# A nanobody against a helical face of a plasmid mobilization protein

A histidine stands near the end of the last helix of this target, a plasmid mobilization protein from an unclassified Dyadobacter. On one side of it lies a hydrophobic surface edged by arginines, and on the other a short acidic tail. Our binder is a 118-residue nanobody, numbered sequentially rather than by an antibody scheme. Every structure here is a model, and every effect on binding is computed from those models, not measured.

Target sequence: MANINIRVSDETKALIHSNAKAAGLTATSWIELKCAGEPPKRKAPTKERATLIQALSNLGHIRRLLEAQPEDTSAAQAQITFIANKIHDEFDYDS

Starting nanobody: EVQLVESGGGLVQPGGSLRLSCAASGYTSGINITGWYRQAPGKGREFVAAIFKSGRLEYADSVKGRFTISRDNSKNTVYLQMNSLRAEDTAVYYCAAFQFYGGFRDYWGQGTQVTVSS

Predicted complex (target, then binder):
């Protein structure tokens, strides 16, 4: 067992604690699990980011077409939301 | 519900400048990204520029260095300063806002015409 000494924001410290508690883990075990199973996020190049922002417009258009249908399209709309959230997470996390 | 209103479009000579405004009203606290798209006749809407809630900025390559997006939070308004305008910038410019919490929502204005003509 080795030590790492880092300074984090109060918000980050609280988030680590709450996530570990929800998972039934110590903070140390939760951090080790995230590191072992999750690669560090990379900064997206400017061209890729512009393409992802364009994709949000297309997803919005598709969602509006789905909303206009007389049938229940809620499952398809949920997939749109899932994809849009993934795109958004890529941008906000890198900030 | 969010409403967006664009203004500031017009006719301008090549090399000229315009500043577009996008005033947001309604429940704006959930908006994560506000940006500008444009559509020329017979083409799809093209991303131009965006500003994130965090303050991060993104630009399309075609406008980088010529256009600047900015925000005045006290007025719930996003601006697009367009310099060194070219004929290919002629389009209807739309303000768009995107919200992610509680489901994905997109909001659009009615558009403002920008015409660059000698």
């Amino acid at each position: 067992m080795a030590n790492i000494n880092i300074r984090v924001s109060d918000e980050t410290k609280a988030l680590i604690h709450s996530n570990a508690k929800a998972a039934g883990l110590t903070a140390t075990s939760w951090i080790e699990l995230k590191c072992a199973g999750e690669p560090p996020k990379r900064k997206a190049p400017t061209k890729e980011r512009a393409t992802l922002i364009q994709a949000l417009s297309n997803l919005g258009h598709i969602r509006r077409l789905l909303e206009a249908q007389p049938e229940d399209t809620s499952a398809a709309q949920a997939q749109i939301t899932f994809i849009a959230n993934k795109i958004h997470d890529e941008f906000d996390y890198d900030s | 519900e969010v409403q967006l209103v664009e203004s500031g479009g017009g006719l301008v000579q090549p090399g000229g400048s315009l500043r577009l405004s996008c005033a947001a009203s309604g429940y704006t606290s959930g908006i994560n990204i506000t940006g500008w798209y444009r559509q020329a006749p017979g083409k799809g809407r093209e991303f131009v520029a965006a500003i994130f809630k965090s303050g991060r900025l993104e630009y399309a390559d075609s406008v980088k260095g010529r256009f600047t997006i900015s925000r005045d939070n006290s007025k719930n308004t996003v601006y697009l300063q367009m310099n060194s305008l070219r004929a290919e910038d002629t389009a209807v410019y739309y303000c768009a806002a995107f919200q992610f919490y509680g489901g994905f929502r997109d909001y659009w204005g009615q558009g403002t015409q920008v015409t660059v003509s000698s």

The histidine is the target's H88. At the start, the binder's CDR3 lies across the helices beside it, framework residues Y37 and F47 cover target I53, and CDR2 reaches target R49 and F91. Each mutant is compared with the parent sequence, the best design up to that point.

## The CDR loops on the helices

What happens with R56K+F104A, in CDR2 and CDR3?

Result: Predicted binding is greatly reduced, and the mutant cannot be placed reliably. In the parent, F104 lies against target L56, L59, G60, I80, T81 and A84, a surface that alanine is too small to cover. R56K keeps a positive charge near target R49, so the lost ring is the likelier cause, though the two are not separated.

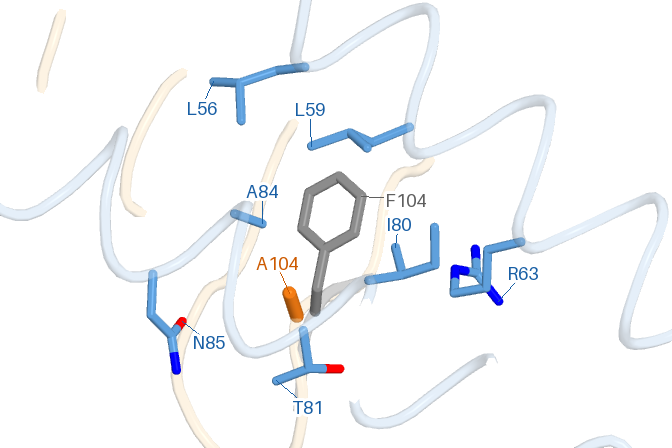
F104A laid onto the parent's pose near target L56, L59, I80 and A84, with the old side chain gray, the new one orange and target residues blue. Each close-up shows one of several predicted models, with close polar atoms joined by dashes; the description keeps to bonds found in a majority of the models.

What does N32D do in CDR1?

Result: The modelled interface improves, and this mutant becomes the parent sequence. Asparagine rested against target H88, whereas aspartate only grazes it. Elsewhere, binder A50 and E58 gain contact with target I53, and F104 loses a backbone hydrogen bond to target R63. A small shift in seating may be involved, but the local contacts do not explain the gain.

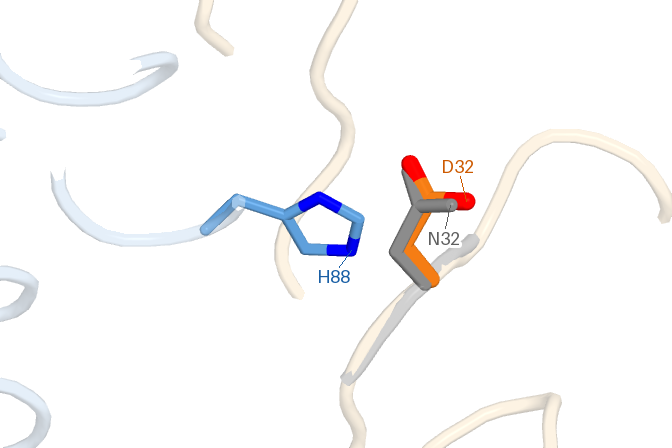
N32D beside target H88.

How does R56I+L57R+D106T fare?

Result: The predicted effect is strongly negative, with no dependable pose. D106 in CDR3 formed salt bridges with target R63 and R64, which neutral threonine cannot make. In CDR2, R56 touched target F91 and L57 had no steady contact. Lost charge pairing is plausible, but any of the three could contribute.

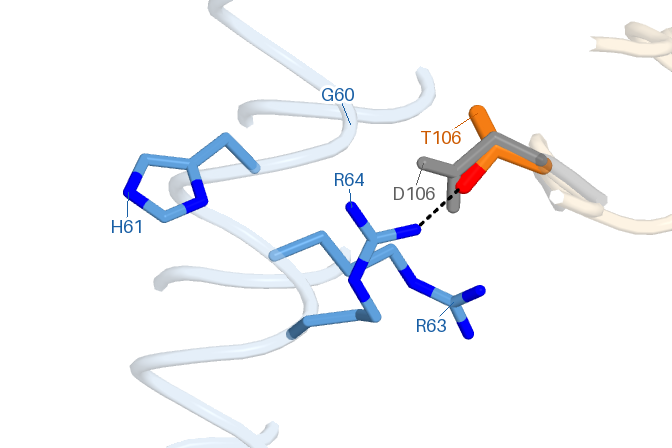
D106T near target G60, R63 and R64.

## Around the target's arginines

Binder R56 and R105 each sit near a target arginine. What comes of R56Q+Y59I+R105I?

Result: This combination is expected to hurt. Q56 removes the like-charge pairing with target R49 and hydrogen bonds to the backbone of target F91, in place of resting on that residue. I105 skims target R63, while I59 in CDR2 keeps a faint contact with target T46 and gives up one with target A50. Relieving repulsion does not guarantee a better design.

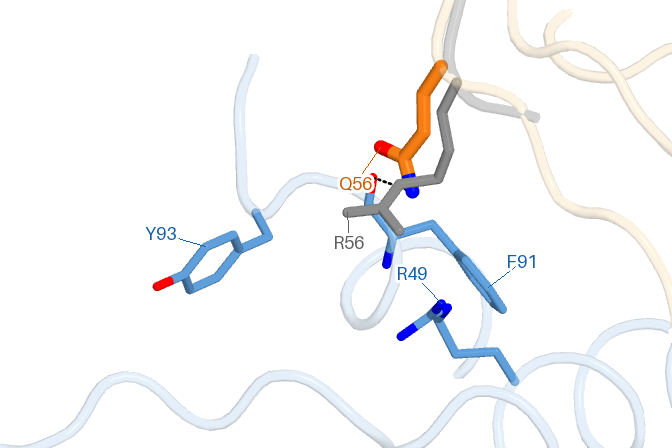
R56Q with target R49, F91 and Y93.

What about R56Y+F100Y+G103D?

Result: The modelled interface deteriorates sharply, and no clear binding position emerges. F100 in CDR3 lay on target L56, A84 and H88, where an added hydroxyl could be buried without a partner. G103D puts a charge into the loop near target T81, and R56Y brings a ring toward target F91. Their effects cannot be untangled.

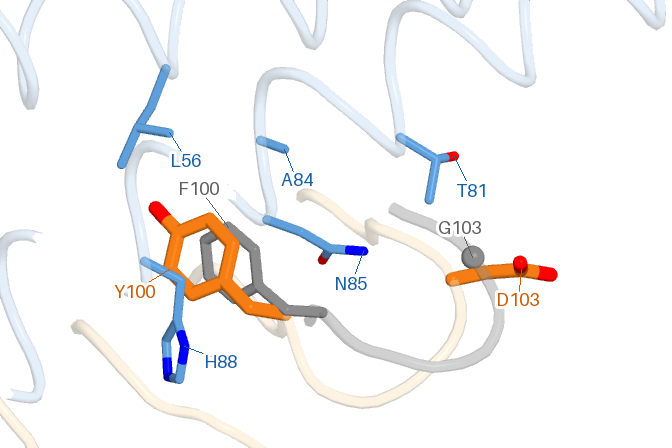
F100Y and G103D near target L56, T81, A84 and H88.

A50V+R56I+R105E includes a charge reversal. Which way does it go?

Result: Predicted binding is reduced. E105 does form a salt bridge with target R63, and V50 in CDR2 keeps alanine's contact with target I53. However, I56 only brushes target Y93, binder E58 leaves target F91, and F104 loses target L56. Binder I33 picks up F91, but the lost packing seems to outweigh the gains.

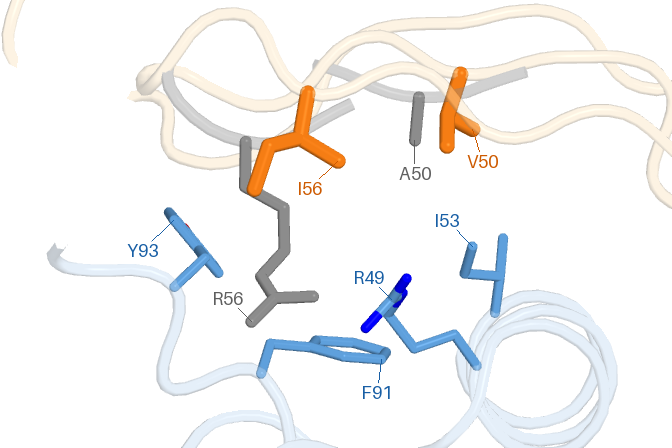
R56I and A50V with target R49, I53, F91 and Y93.

And R105I by itself?

Result: Predicted binding is essentially unchanged, so the parent stays. Isoleucine removes the like charge beside target R63 and hardly touches it, while binder R56 gains a salt bridge with target D94. That repulsion apparently costs little, which points to R56Q or Y59I as the burden in the earlier combination.

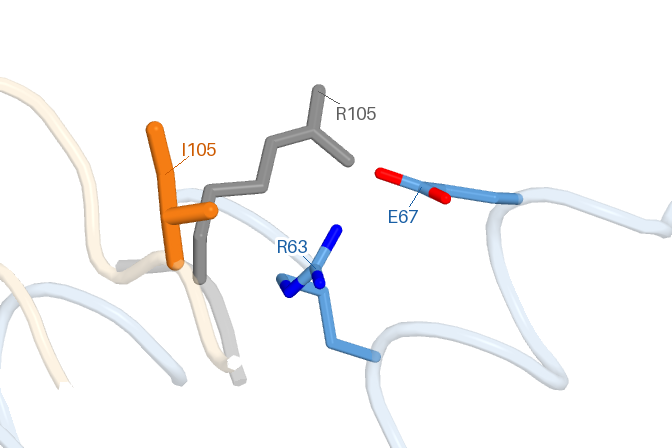
R105I near target R63 and E67.

## The aromatic residues of CDR3

What is the effect of Y59Q+F104I?

Result: It is predicted to be very harmful, leaving the binder without a settled pose. Y59 had only glancing contacts with target T46 and A50, so suspicion falls on F104I. Isoleucine is hydrophobic, but its branched shape may fit poorly where a flat ring lay over target G60, which has no side chain.

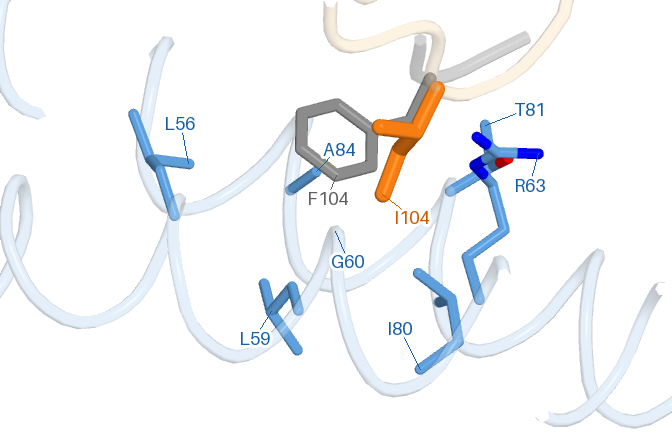
F104I laid onto the parent's pose among target L56, L59, G60 and I80.

Y101F+F104Y+R105G moves a hydroxyl from one ring to another and removes an arginine. What follows?

Result: Predicted binding falls steeply, and the model finds no convincing complex. Y101 hydrogen bonded to target H88 and D89, which phenylalanine's side chain cannot do. F104Y adds a polar group at a largely nonpolar patch, and R105G may make the loop more flexible. Each is a possible cost.

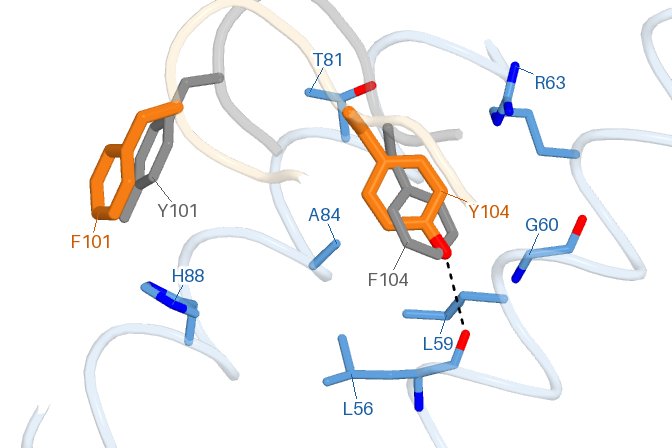
F104Y and Y101F with target L56, G60, A84 and H88.

## From H88 to the acidic tail

What do we get from D32N+I33M+R56P, across CDR1 and CDR2?

Result: The predicted effect is positive, and all three mutations enter the parent sequence, restoring the original N32. That residue still only grazes target H88. Where I33 touched H88, the longer methionine reaches target I53 and L56. P56 drops the charge near target R49 and rests on target D92 instead of F91. Binder F52 gains H88 and D92, and the K53 backbone hydrogen bonds to D92.

Proline may hold CDR2 in a shape that suits the tail. Other uncharged residues at binder position 56 appeared in poorer mutants, so charge removal seems an incomplete explanation, and methionine may share the credit.

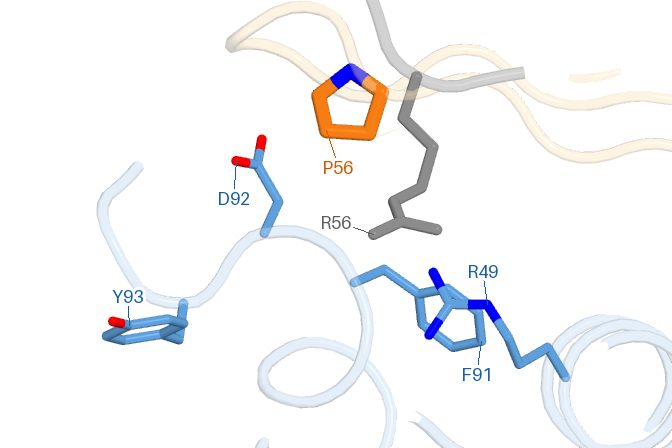
R56P with target R49, F91, D92 and Y93.

How does the new parent respond to F52W+Y101F+D106G?

Result: The modelled interface deteriorates badly, and its geometry becomes uncertain. F52 in CDR2 fitted among target I53, H88, F91 and D92, where tryptophan may be too bulky. The other mutations remove the hydroxyl that could bond to target H88 and D89 and the carboxylate paired with target R63 and R64.

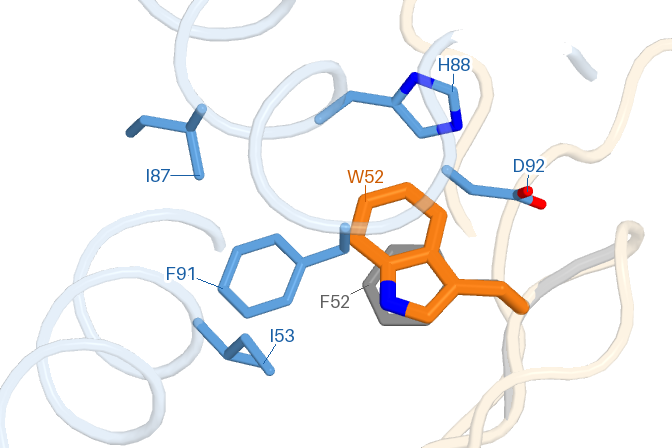
F52W laid onto the parent's pose near target I53, H88, F91 and D92.

Y101R places a positive charge near the target's aspartates. What is the outcome?

Result: It is predicted to be harmful. Arginine forms a salt bridge with target D92, but gives up tyrosine's packing on target N85 and H88 and its hydrogen bonds to H88 and D89. Binder F52, K53 and S54 also lose contacts with D92. The new bridge appears to displace a better set of interactions.

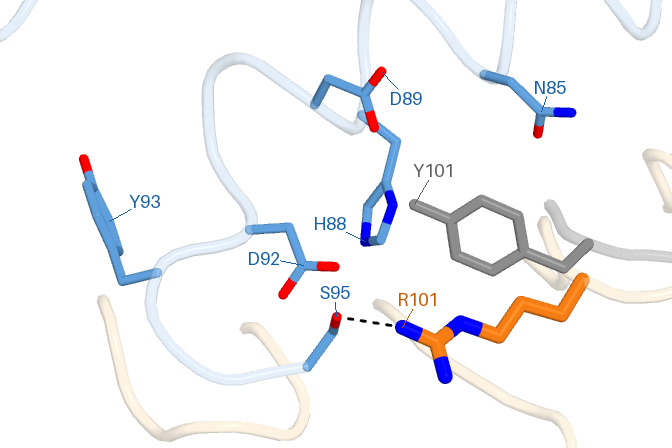
Y101R with target N85, H88, D89 and D92.

What should we expect from Q99K+G102S in CDR3?

Result: Predicted binding is improved, and both mutations are carried forward. Neither position touches the target steadily, before or after. Neighboring Y101 trades packing on target N85 for a backbone hydrogen bond to it. An effect on loop shape is possible, but the contacts leave the gain largely unexplained.

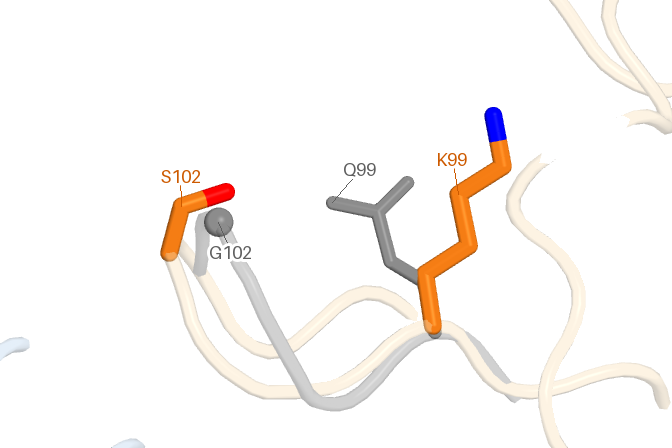
G102S and Q99K, with no target residue close enough to be drawn.

## The middle of the helical face

Three phenylalanines change in F52G+F100L+F104W. How does it do?

Result: The predicted effect is heavily negative. G52 loses the ring's packing and just brushes target Y93. L100 keeps target H88 but loses L56, A84 and N85. W104 still covers phenylalanine's patch and hydrogen bonds to H88, though the backbone bonds to target R63 and T81 disappear. Binder N32 and L57 gain Y93 as K53 and S54 release D92. The two smaller side chains probably account for much of the loss.

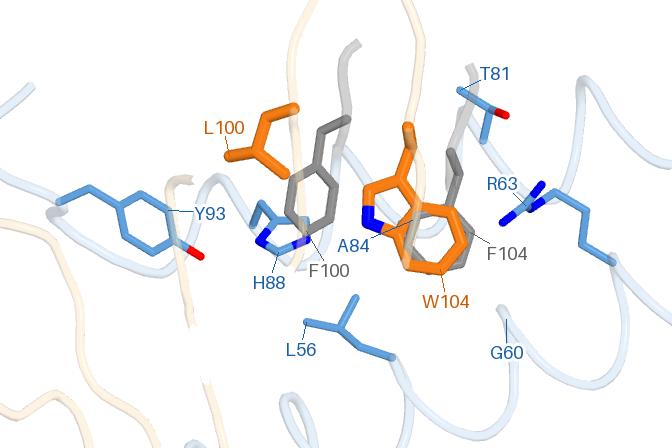
F104W and F100L with target L56, G60, A84 and H88.

What does N32S+E58L+F98N bring?

Result: It is expected to hurt severely, and no pose can be trusted. E58 in CDR2 formed a salt bridge with target R49, which leucine cannot replace. F98 in CDR3 covered target L56 and S57, a job poorly suited to small, polar asparagine. N32S also shortens a residue touching target H88, so no single cause stands out.

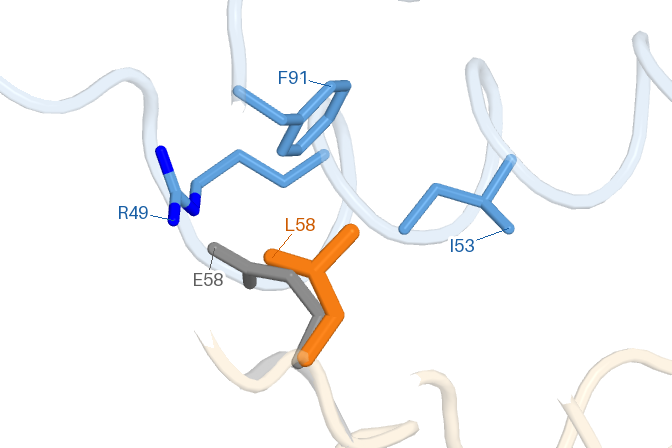
E58L laid onto the parent's pose near target R49, I53 and F91.

And Y59R+F98H+G103V?

Result: Predicted binding drops by a wide margin. R59 and V103 remain at the fringe, by target T46 and T81 respectively. H98 keeps only a faint touch on target L56, and in the framework Y37 loses its hydrogen bond to the target I53 backbone and F47 its packing on target Q54. A smaller, more polar ring at binder position 98 may unsettle these neighbors.

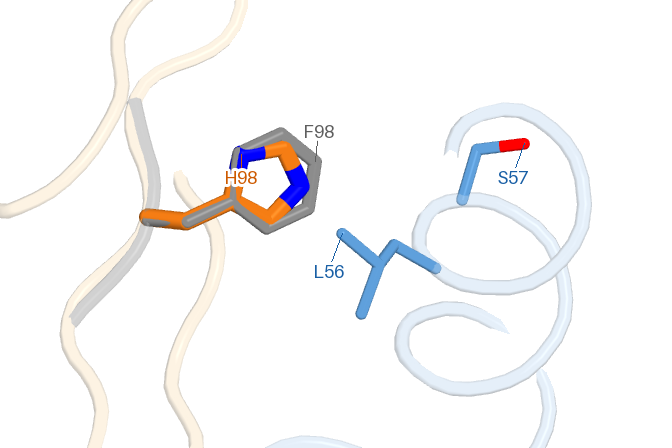
F98H beside target L56 and S57.

## The polar edges

What happens when S54A in CDR2 is paired with Y101R?

Result: The modelled interface deteriorates. S54 hydrogen bonded to target D92 through both backbone and side chain, whereas alanine makes no lasting contact. R101 keeps only the backbone bond to target N85. Binder F52, K53 and P56 lose D92, with P56 moving to target Y93. Since Y101R was already unfavorable alone, the cost of S54A is uncertain.

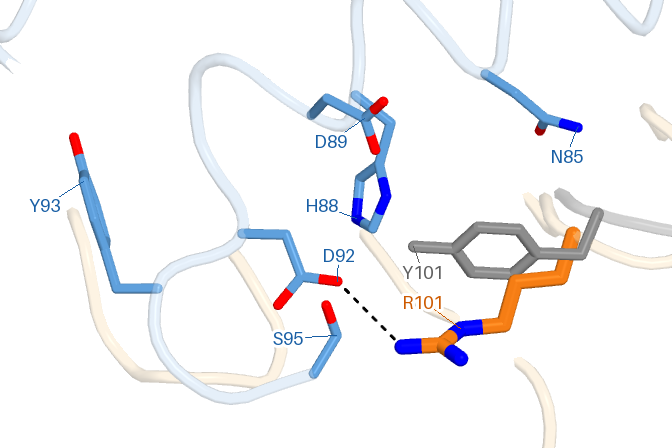
Y101R near target N85, H88, D89 and D92.

Where does Y59H+F104D+D106E lead?

Result: Predicted binding is far weaker, with no well-defined pose. F104D puts a charge on the hydrophobic patch around target L56 and L59, probably the largest cost. D106E keeps its charge but lengthens the reach toward target R64, and Y59H alters a marginal contact with target T46.

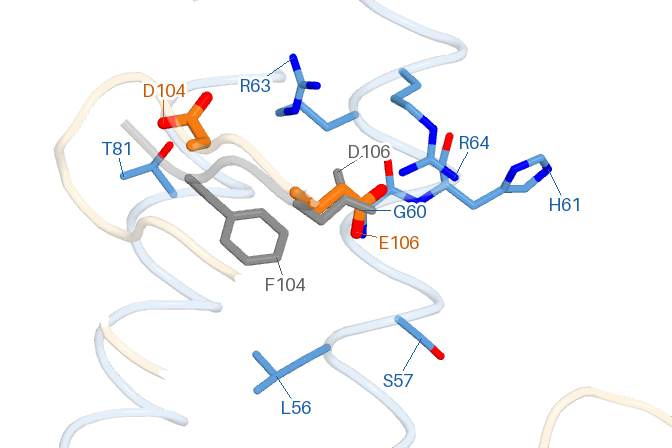
F104D and D106E laid onto the parent's pose near target L56, G60, R63 and R64.

D106N keeps the size and removes the charge. What is its effect?

Result: The mutation is predicted to be harmful. Aspartate lay against target G60 and formed a salt bridge with target R64. Asparagine offers hydrogen bonds to R64 instead, while binder Y101 regains packing on target N85. This isolated change suggests that the negative charge itself matters.

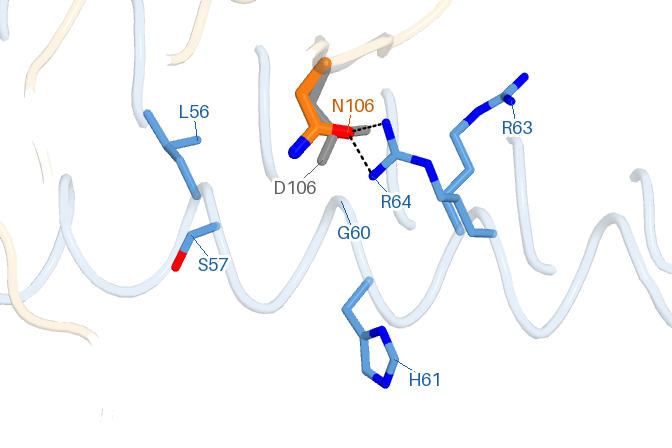
D106N near target G60, R63 and R64.

## What this target wants

The best design is the Q99K+G102S mutant, which differs from the start by I33M+R56P+Q99K+G102S. Its predicted binding is much improved over the start, and its interface is modelled with confidence.

Final nanobody: EVQLVESGGGLVQPGGSLRLSCAASGYTSGINMTGWYRQAPGKGREFVAAIFKSGPLEYADSVKGRFTISRDNSKNTVYLQMNSLRAEDTAVYYCAAFKFYSGFRDYWGQGTQVTVSS

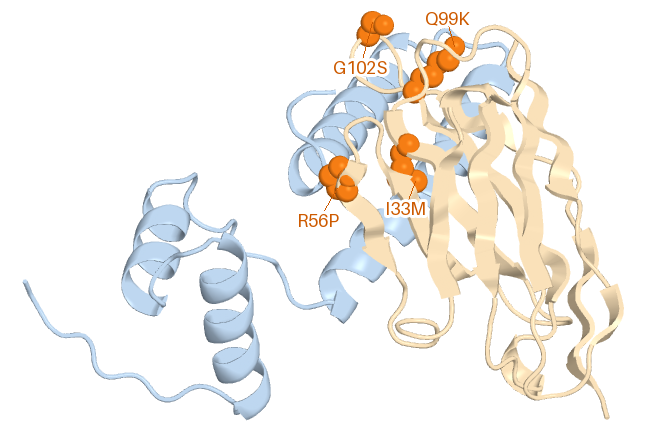
The final complex, with the target pale blue, the binder pale orange and side chains that differ from the start as orange spheres.

The predictions favor a hydrophobic, mostly aromatic center. Binder F104 covers the patch around target G60, F98 and F100 meet target L56, and F52 fits between target I53 and H88. Every mutant that replaced one of these phenylalanines fared much worse, although each carried other mutations too. Binder M33 and the framework's Y37 and F47 complete the cover around target I53.

At the edges, the predictions favor specific polar partners: tyrosine at binder position 101 for target H88 and D89, and aspartate at 106 for target R64, both supported by single mutations. The best model also pairs binder E58 with target R49 and sets K53, S54 and P56 against target D92. Binder position 105 tolerates isoleucine, and the K99 and S102 pair seems to help indirectly.

The modelled outcomes argue against shrinking the central rings or making them polar, neutralizing D106, and gaining a salt bridge at the expense of existing packing and hydrogen bonds.